# Side-chain swaps in a minibinder against a DUF402 domain-containing protein

This site on a DUF402 domain-containing protein poses a mixed chemical problem. Aromatic rings and leucines, many of them on loops, lie among acidic and basic side chains and exposed backbone groups. A binder has to cover the greasy surface without stranding polar groups away from water. The starting design, a 94-residue minibinder, approaches with strands, a helix and a loop.

Target sequence: MRQRLIDRAKRALIRRLRTRYEMIQPIPTQGMFNFRCHENCVQYVRDRPGERLGIVETIYVDGDFPILHYLVHDLAAGTYREVTLGWLAPQHEYYLIRPVHPSDFDRIHAEFSRARADWAEEFVGWFGRAVLRIKPEDVL

Starting binder sequence: MSKFEKLIKSAEKYKDSEDFHKDIFKELEELGGGLEMMQITRVFRKGNTLELTIKAKVSDPDEFIKALKKELKSLIKKVKSKKGVVSVKFRFKV

Backbone model:
Amino acid sequence: MRQRLIDRAKRALIRRLRTRYEMIQPIPTQGMFNFRCHENCVQYVRDRPGERLGIVETIYVDGDFPILHYLVHDLAAGTYREVTLGWLAPQHEYYLIRPVHPSDFDRIHAEFSRARADWAEEFVGWFGRAVLRIKPEDVL
Amino acid sequence: MSKFEKLIKSAEKYKDSEDFHKDIFKELEELGGGLEMMQITRVFRKGNTLELTIKAKVSDPDEFIKALKKELKSLIKKVKSKKGVVSVKFRFKV
């Protein structure tokens, strides 16, 4: 039952992304060694104060797996920069969700964690979370 | 136990993720196939099982996959290749 609900949630989330969200093609910009994409985005923006840069929440699809992932938003160009996976950007389908307003690593991590939990609960519900003990990272 | 498996199981001992990445890169580079770049794209733990997804840009995907299957067969859950990038999912008991 637990794994079936997880698999159903992933398929439903991917269907939601493909029908309701804009697919974007981020520009491969850099590859980072850590996979905390949200922290990488904060550091990237912090290092470039002269550029008009924001952060966006996306979910990318890798096969049957949706993955919560943050990108840098080049506000002047209207483009998105993959600053974590870089050269891998062409391998994935990216779906734009919403802007994210970071201030520091702790706050962006809290925002990322909250978003992951909210997405997971929308698709597994209270029963999946509380009774089946499905964690956000099981879904995305 | 392979060097690769030892490195993955000692991941928590690394203070700097760059050093961990470099050590994994060296192990996979030694397989052959012309490893150019790699990234760990997913780490998933369920009980005593750790799953790890690595994507590797290689100049010869067939050679790289052959070496993966020869040296690391028992750890591999899934391997596929697309546009010169090999995606491998490993499974470890921890």

All structures and effects described here are computed predictions, and none has been checked by experiment. Each variant applies its swaps to the reference, meaning the best binder so far, and is compared with it.

## 1. Positions 17 and 89

The binder takes S to L at position 17 and K to V at position 89. S17, in a loop, grazes target F33 and N34, while K89, on strand 4, rests against target F65. Predicted binding is essentially unchanged, and the starting design remains the reference. L17 reaches target F35, but V89 has no lasting contact. A gain may offset a loss, or neither swap may matter much.

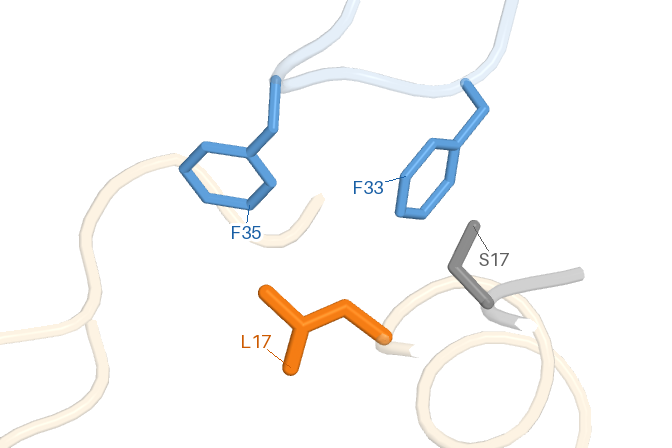
S to L at position 17, with the old binder laid onto the new pose, the old side chain gray, the new one orange and target F33 and F35 blue. In every panel, a dashed line is a polar contact in that particular model; only those that persist from model to model count as bonds in the text.

## 2. Positions 37 and 40

Strand 1 receives M to I at position 37 and I to V at position 40. M37 lies against target W87, and I40 only brushes target F35. Predicted binding is greatly reduced, so the swaps are dropped. No reliable bound arrangement emerges to explain the loss. Branched isoleucine may fit the tryptophan less well than flexible methionine, or valine may leave a gap at position 40.

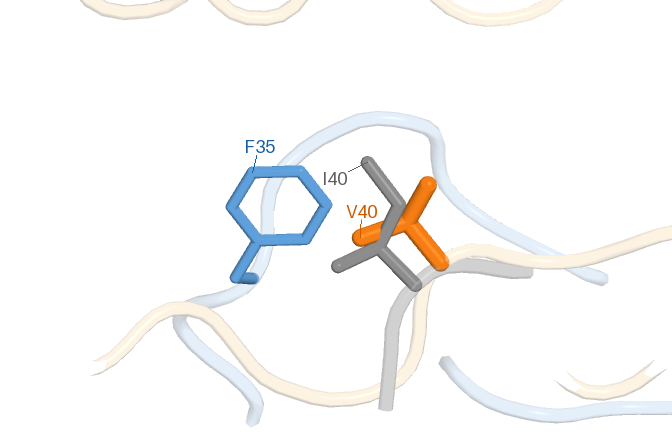
I to V at position 40, beside target F35.

## 3. Position 89

The only swap is K to R at position 89, where the lysine leans on target F65. This improves predicted binding, and the variant becomes the reference. R89 meets the same ring, while binder Q39 loses its hydrogen bond to the backbone of target T84. The charge is conserved, so the benefit may come from shape: arginine's flat guanidinium group offers an aromatic ring a broader surface than lysine's amine does.

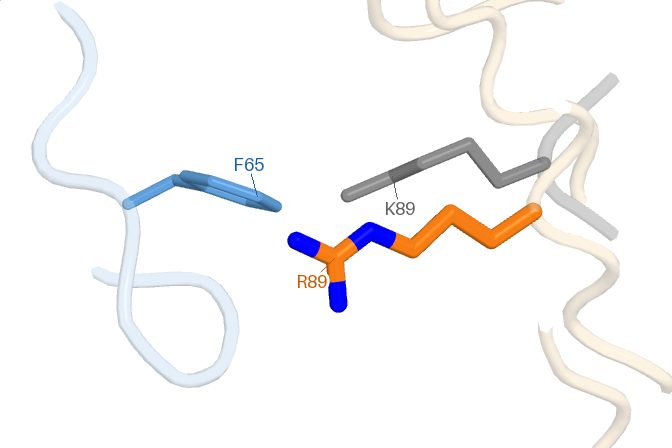
K to R at position 89, next to target F65.

## 4. Positions 16 and 55

This variant combines D to E at position 16 with K to D at position 55. Loop residue D16 lightly touches target F35 and R36. K55, on strand 2, forms a salt bridge with target D62 and lies along target L88. Predicted binding is sharply reduced, and the reference stands. The complex has no dependable pose. Charge reversal is the likelier cause, since it would put an acid opposite target D62, but the longer side chain at position 16 may contribute.

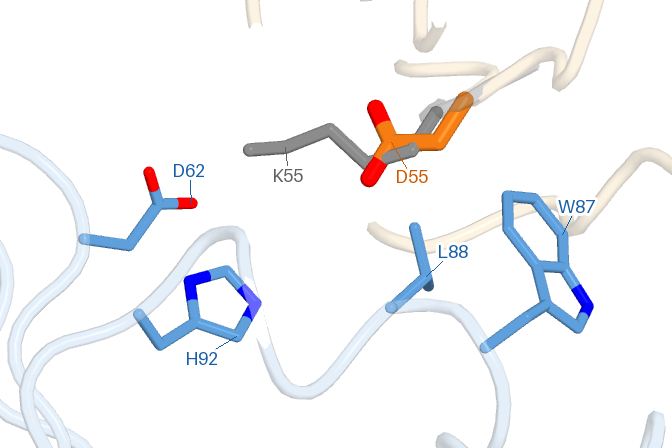
K to D at position 55, with target D62, W87, L88 and H92.

## 5. Position 44

On strand 1, F to L at position 44 replaces a ring that sits against target D138. Predicted binding stays about level, and the swap is not kept. L44 touches neighboring target E137 instead, and binder K46 comes near the like charge of target K10. An aromatic ring seems dispensable here, at least when another hydrophobic side chain takes its place.

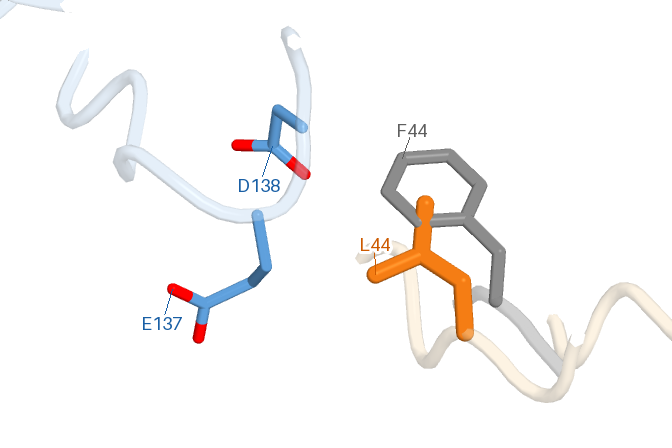
F to L at position 44, near target E137 and D138.

## 6. Positions 8 and 37

The swaps are I to L at position 8 and M to K at position 37. I8, in helix 1, has no persistent target contact, whereas M37 rests on target W87. Predicted binding is improved, and both swaps enter the reference.

L8 also stays off the target, K37 keeps the tryptophan contact, and binder K46 gains a hydrogen bond to target Q3. Lysine can lay its methylene chain along an indole and offer a positive charge to the electron-rich ring. That is a plausible reason, but an indirect effect of L8 cannot be excluded.

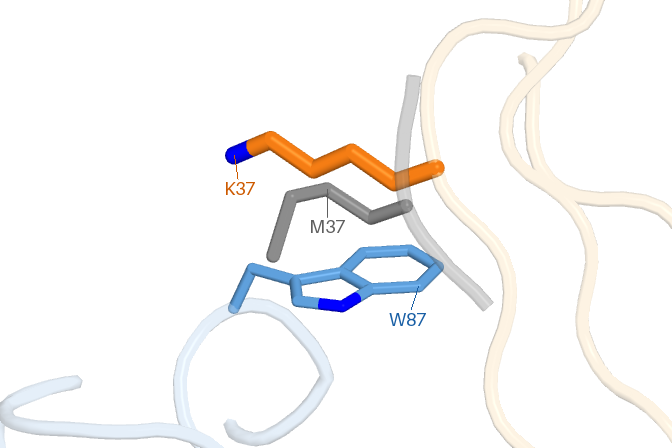
M to K at position 37, alongside target W87.

## 7. Position 89

R to K at position 89 restores the starting residue. In the current reference, R89 contacts target F65 and also forms a salt bridge with target D64. With lysine, predicted binding is reduced, so arginine stays. K89 still touches the ring but lacks the salt bridge, and binder Q39 slips off target L85. The result agrees with variant 3 and suggests that arginine's reach and broad tip suit this pairing of a ring and an acid.

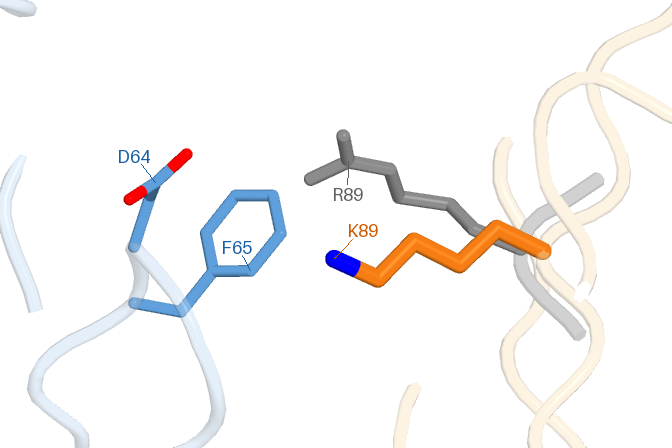
R to K at position 89, with target D64 and F65.

## 8. Positions 55 and 89

Here K to L at position 55 accompanies R to G at position 89. K55 pairs with target D62, touches target L88 and hydrogen-bonds to target H92, while R89 engages target D64 and F65. The result is a large reduction in predicted binding, and neither swap is retained. The binder cannot be placed with confidence. Removing the positive partners of this acidic patch probably hurts, and glycine may also destabilize strand 4.

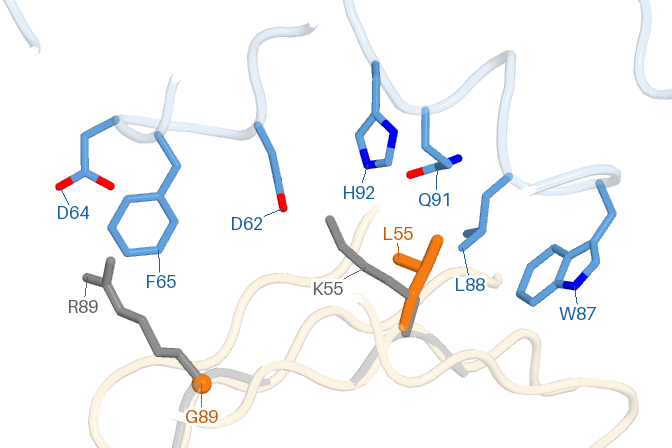
K to L at position 55 and R to G at position 89, laid onto the earlier design's pose, with target D62, D64, F65, W87, L88, Q91 and H92.

## 9. Position 44

F to L at position 44 now appears in the updated reference, where the ring spans target E137 and D138. Predicted binding is again about unchanged, and F44 remains. L44 touches only target E137. Given the same result in variant 5, the ring's contact with target D138 probably contributes little.

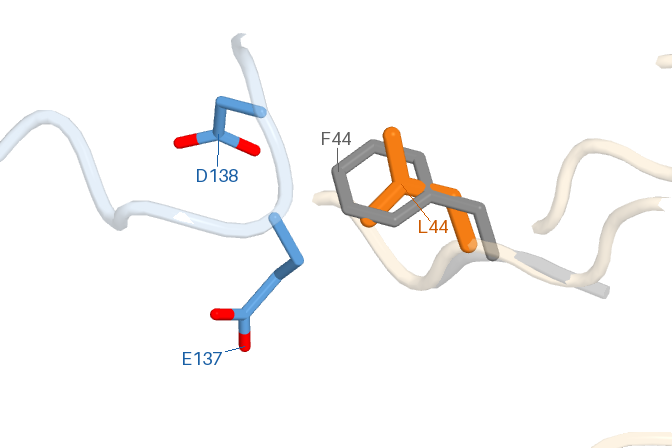
F to L at position 44, shown with target E137 and D138.

## 10. Positions 43 and 82

The binder takes V to A at position 43 and K to M at position 82. V43, on strand 1, sits against target F35, and K82, on strand 3, makes a backbone hydrogen bond to target Q91. Predicted binding is much reduced, leaving the reference in place. No trustworthy pose is available. Methionine could in principle keep a backbone bond, so suspicion falls on alanine's poorer coverage of the phenylalanine, although the swaps are not separated.

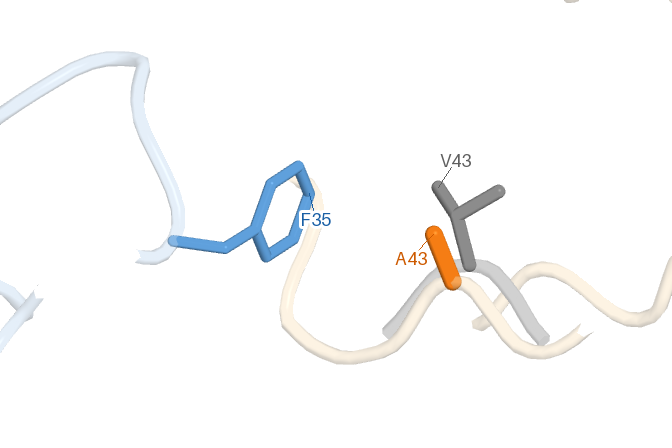
V to A at position 43, laid onto the earlier design's pose, beside target F35.

## 11. Position 16

D to K at position 16 reverses a charge in the binder's loop. In the reference, D16 lies against target R36 and forms a salt bridge with it. This swap alone greatly reduces predicted binding and is discarded.

K16 finds no steady partner. Binder K15 loses target F35 and binder Q39 loses target L85, while new contacts include binder S17 with target F33 and binder T41 with target L85. Replacing attraction to the arginine with repulsion probably displaces the loop and shifts the wider interface.

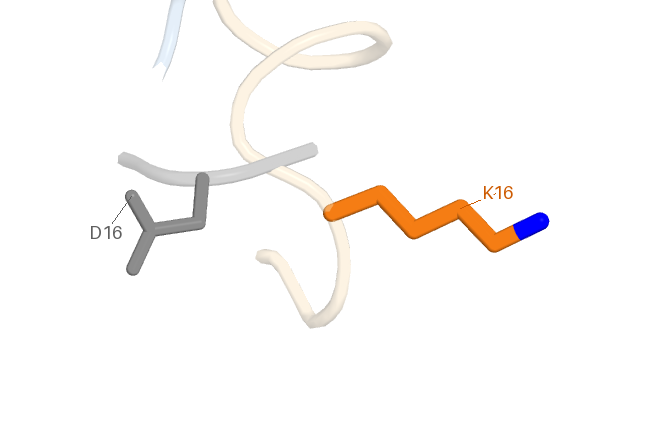
D to K at position 16, with the old binder laid onto the new pose and no target residue close enough to draw.

## 12. Positions 15 and 37

K to W at position 15 comes with K to M at position 37. K15 reaches from the loop to target F35, and K37 lies on target W87. Predicted binding is reduced, and both lysines stay. W15 covers target N34 as well as F35, and M37 still meets target W87, so the contacts alone do not explain the decline. A preference for lysine at position 37 would fit variant 6 too, but neither comparison isolates it.

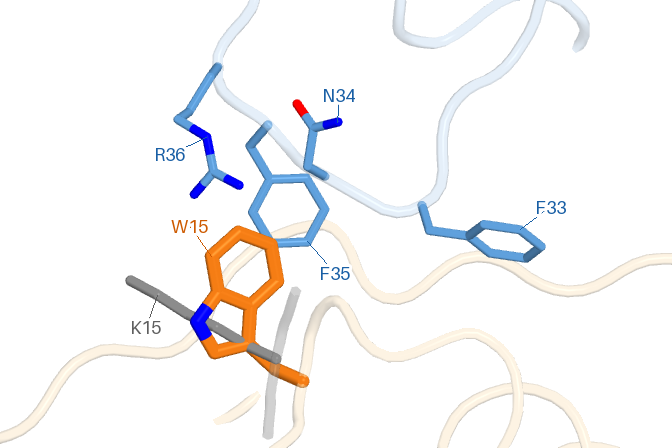
K to W at position 15, among target F33, N34, F35 and R36.

## 13. Positions 55 and 57

Strand 2 receives K to H at position 55 and K to V at position 57. K55 engages target D62, L88 and H92, and K57 flanks target W87. A steep reduction in predicted binding follows, and the reference holds.

H55 keeps target L88 but makes neither the salt bridge nor the hydrogen bond. V57 still touches the tryptophan, while binder F44 leaves target E137 and D138. Histidine, shorter and mostly neutral, seems a poor substitute for lysine opposite an acid, though the lost charge at position 57 may also count.

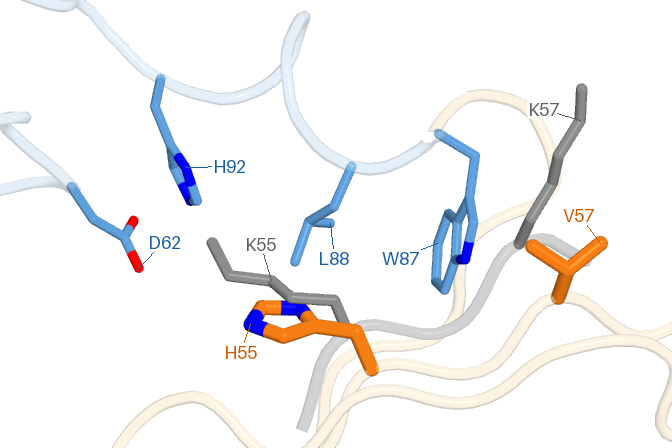
K to H at position 55 and K to V at position 57, with target D62, W87, L88 and H92.

## 14. Positions 16 and 21

This variant pairs D to H at position 16 with H to M at position 21. D16 is the salt-bridge partner of target R36, and H21, in helix 2, rests on target F33. Predicted binding is strongly reduced, so neither swap carries forward.

M21 preserves the phenylalanine contact, but H16 has no stable hold on the target. Binder K15 and Q39 lose target F35 and L85, respectively, and binder R42 and K46 approach the like charges of target R116 and R2. The resemblance to variant 11 points to the missing aspartate as the probable main cause.

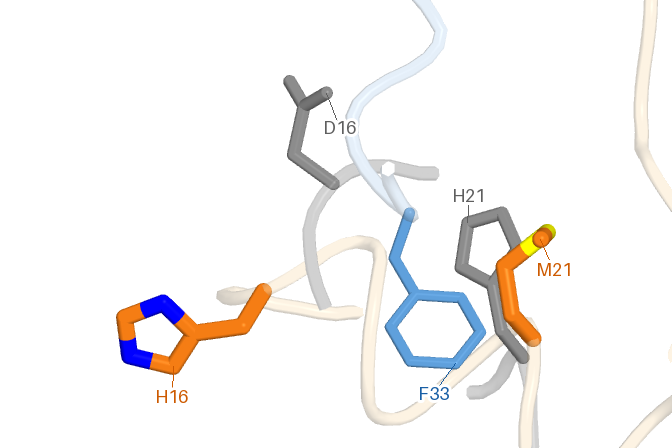
D to H at position 16 and H to M at position 21, with the old binder laid onto the new pose and target F33 drawn.

## 15. Positions 21 and 55

The swaps are H to I at position 21 and K to H at position 55. H21 contacts target F33, while K55 meets target D62, L88 and H92. Predicted binding is reduced by a wide margin, and the variant is set aside.

I21 and H55 retain the nonpolar contacts, but the polar bonds at position 55 vanish, as does the salt bridge from binder D16 to target R36. Binder K80 pairs with target D62 instead, apparently without compensating. Histidine at position 55 is shared with variant 13 and is the leading suspect, though it is never tested alone.

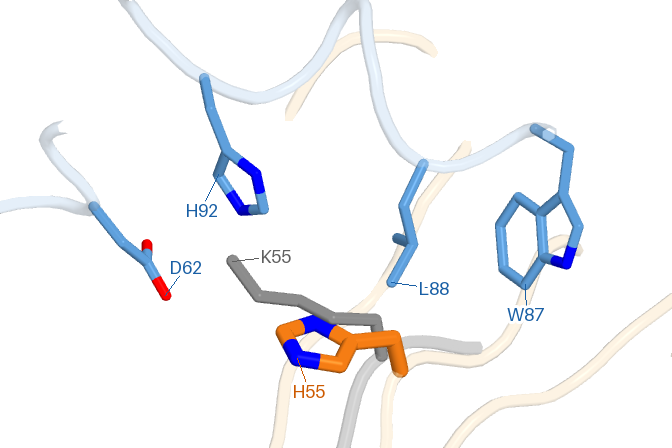
K to H at position 55, near target D62, W87, L88 and H92.

## 16. Position 42

The single swap is R to F at position 42, on strand 1. R42 lies against target F65 and near the like charge of target K10. Predicted binding is greatly reduced, and arginine is retained. No convincing pose forms, so the cause is uncertain. Although phenylalanine removes an apparent repulsion, a rigid nonpolar ring may fit these partly charged surroundings less well than a flexible polar chain.

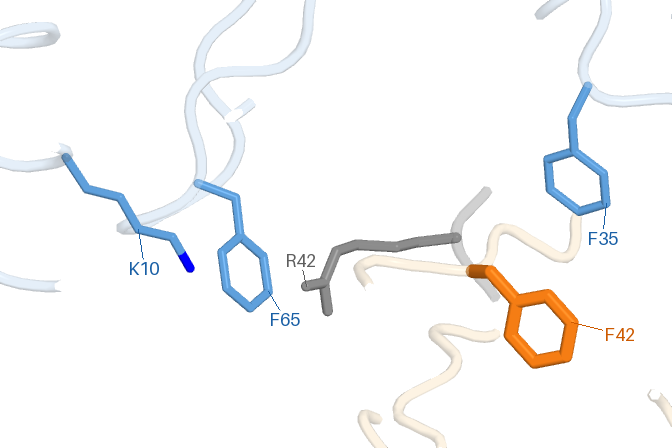
R to F at position 42, laid onto the earlier design's pose, with target K10, F35 and F65.

## 17. Positions 20 and 39

F to Y at position 20 joins Q to R at position 39. F20, in helix 2, has no regular target contact. Q39, on strand 1, hydrogen-bonds to the backbone of target M32 and T84 and touches target L85 and L88. Predicted binding is improved, making this variant the reference.

R39 bonds to the backbone of target M32 and N34, keeps the leucine contacts and adds target F33. Binder D16 also gains contact with target N34. Arginine may help by donating hydrogen bonds to loop carbonyls while covering nearby nonpolar surface. Y20 stays off the target but could contribute through the binder's fold.

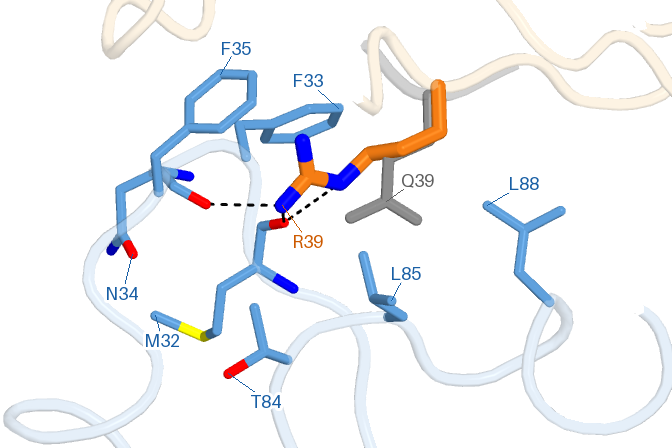
Q to R at position 39, with target M32, F33, N34, F35, T84, L85 and L88.

## The resulting design and what this target wants

Variant 17 is the best overall, with a confidently modelled interface and predicted binding greatly improved over the start. It carries I to L at position 8, F to Y at position 20, M to K at position 37, Q to R at position 39 and K to R at position 89.

Final binder sequence: MSKFEKLLKSAEKYKDSEDYHKDIFKELEELGGGLEKMRITRVFRKGNTLELTIKAKVSDPDEFIKALKKELKSLIKKVKSKKGVVSVRFRFKV

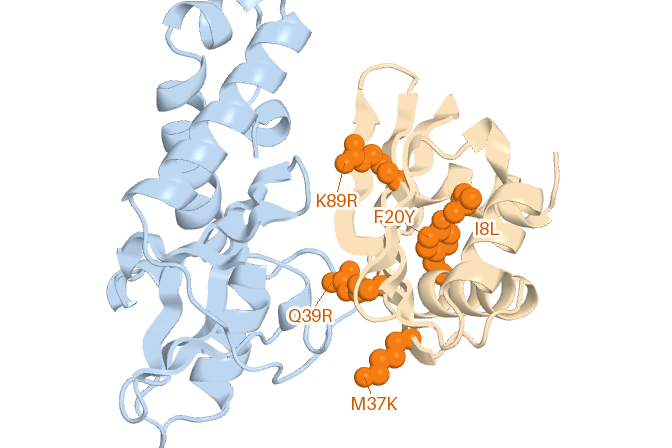
The whole final complex, with the target pale blue, the binder pale orange and the side chains that differ from the start as orange spheres.

The predictions favor long, positively charged binder side chains along the target's rings and acids, together with an acid facing target R36. Single swaps give the clearest support to aspartate at position 16 and to arginines at positions 42 and 89, beside target F65. The salt bridge from binder R89 to target D64 is absent from the final model, so the ring contact is the more consistent feature.

Paired swaps suggest, less firmly, lysine at position 55 opposite target D62, lysine at position 37 on target W87, and arginine at position 39 against the backbone of the target's M32 to N34 loop. They are also consistent with keeping the hydrophobic bulk of binder I40 and V43 over target F35. Position 44 accepts phenylalanine or leucine.

The predictions disfavor removing or reversing the charges at positions 16 and 55, and putting phenylalanine at position 42. At this site, a side chain that keeps the nonpolar contact but gives up the charge is often an incomplete replacement.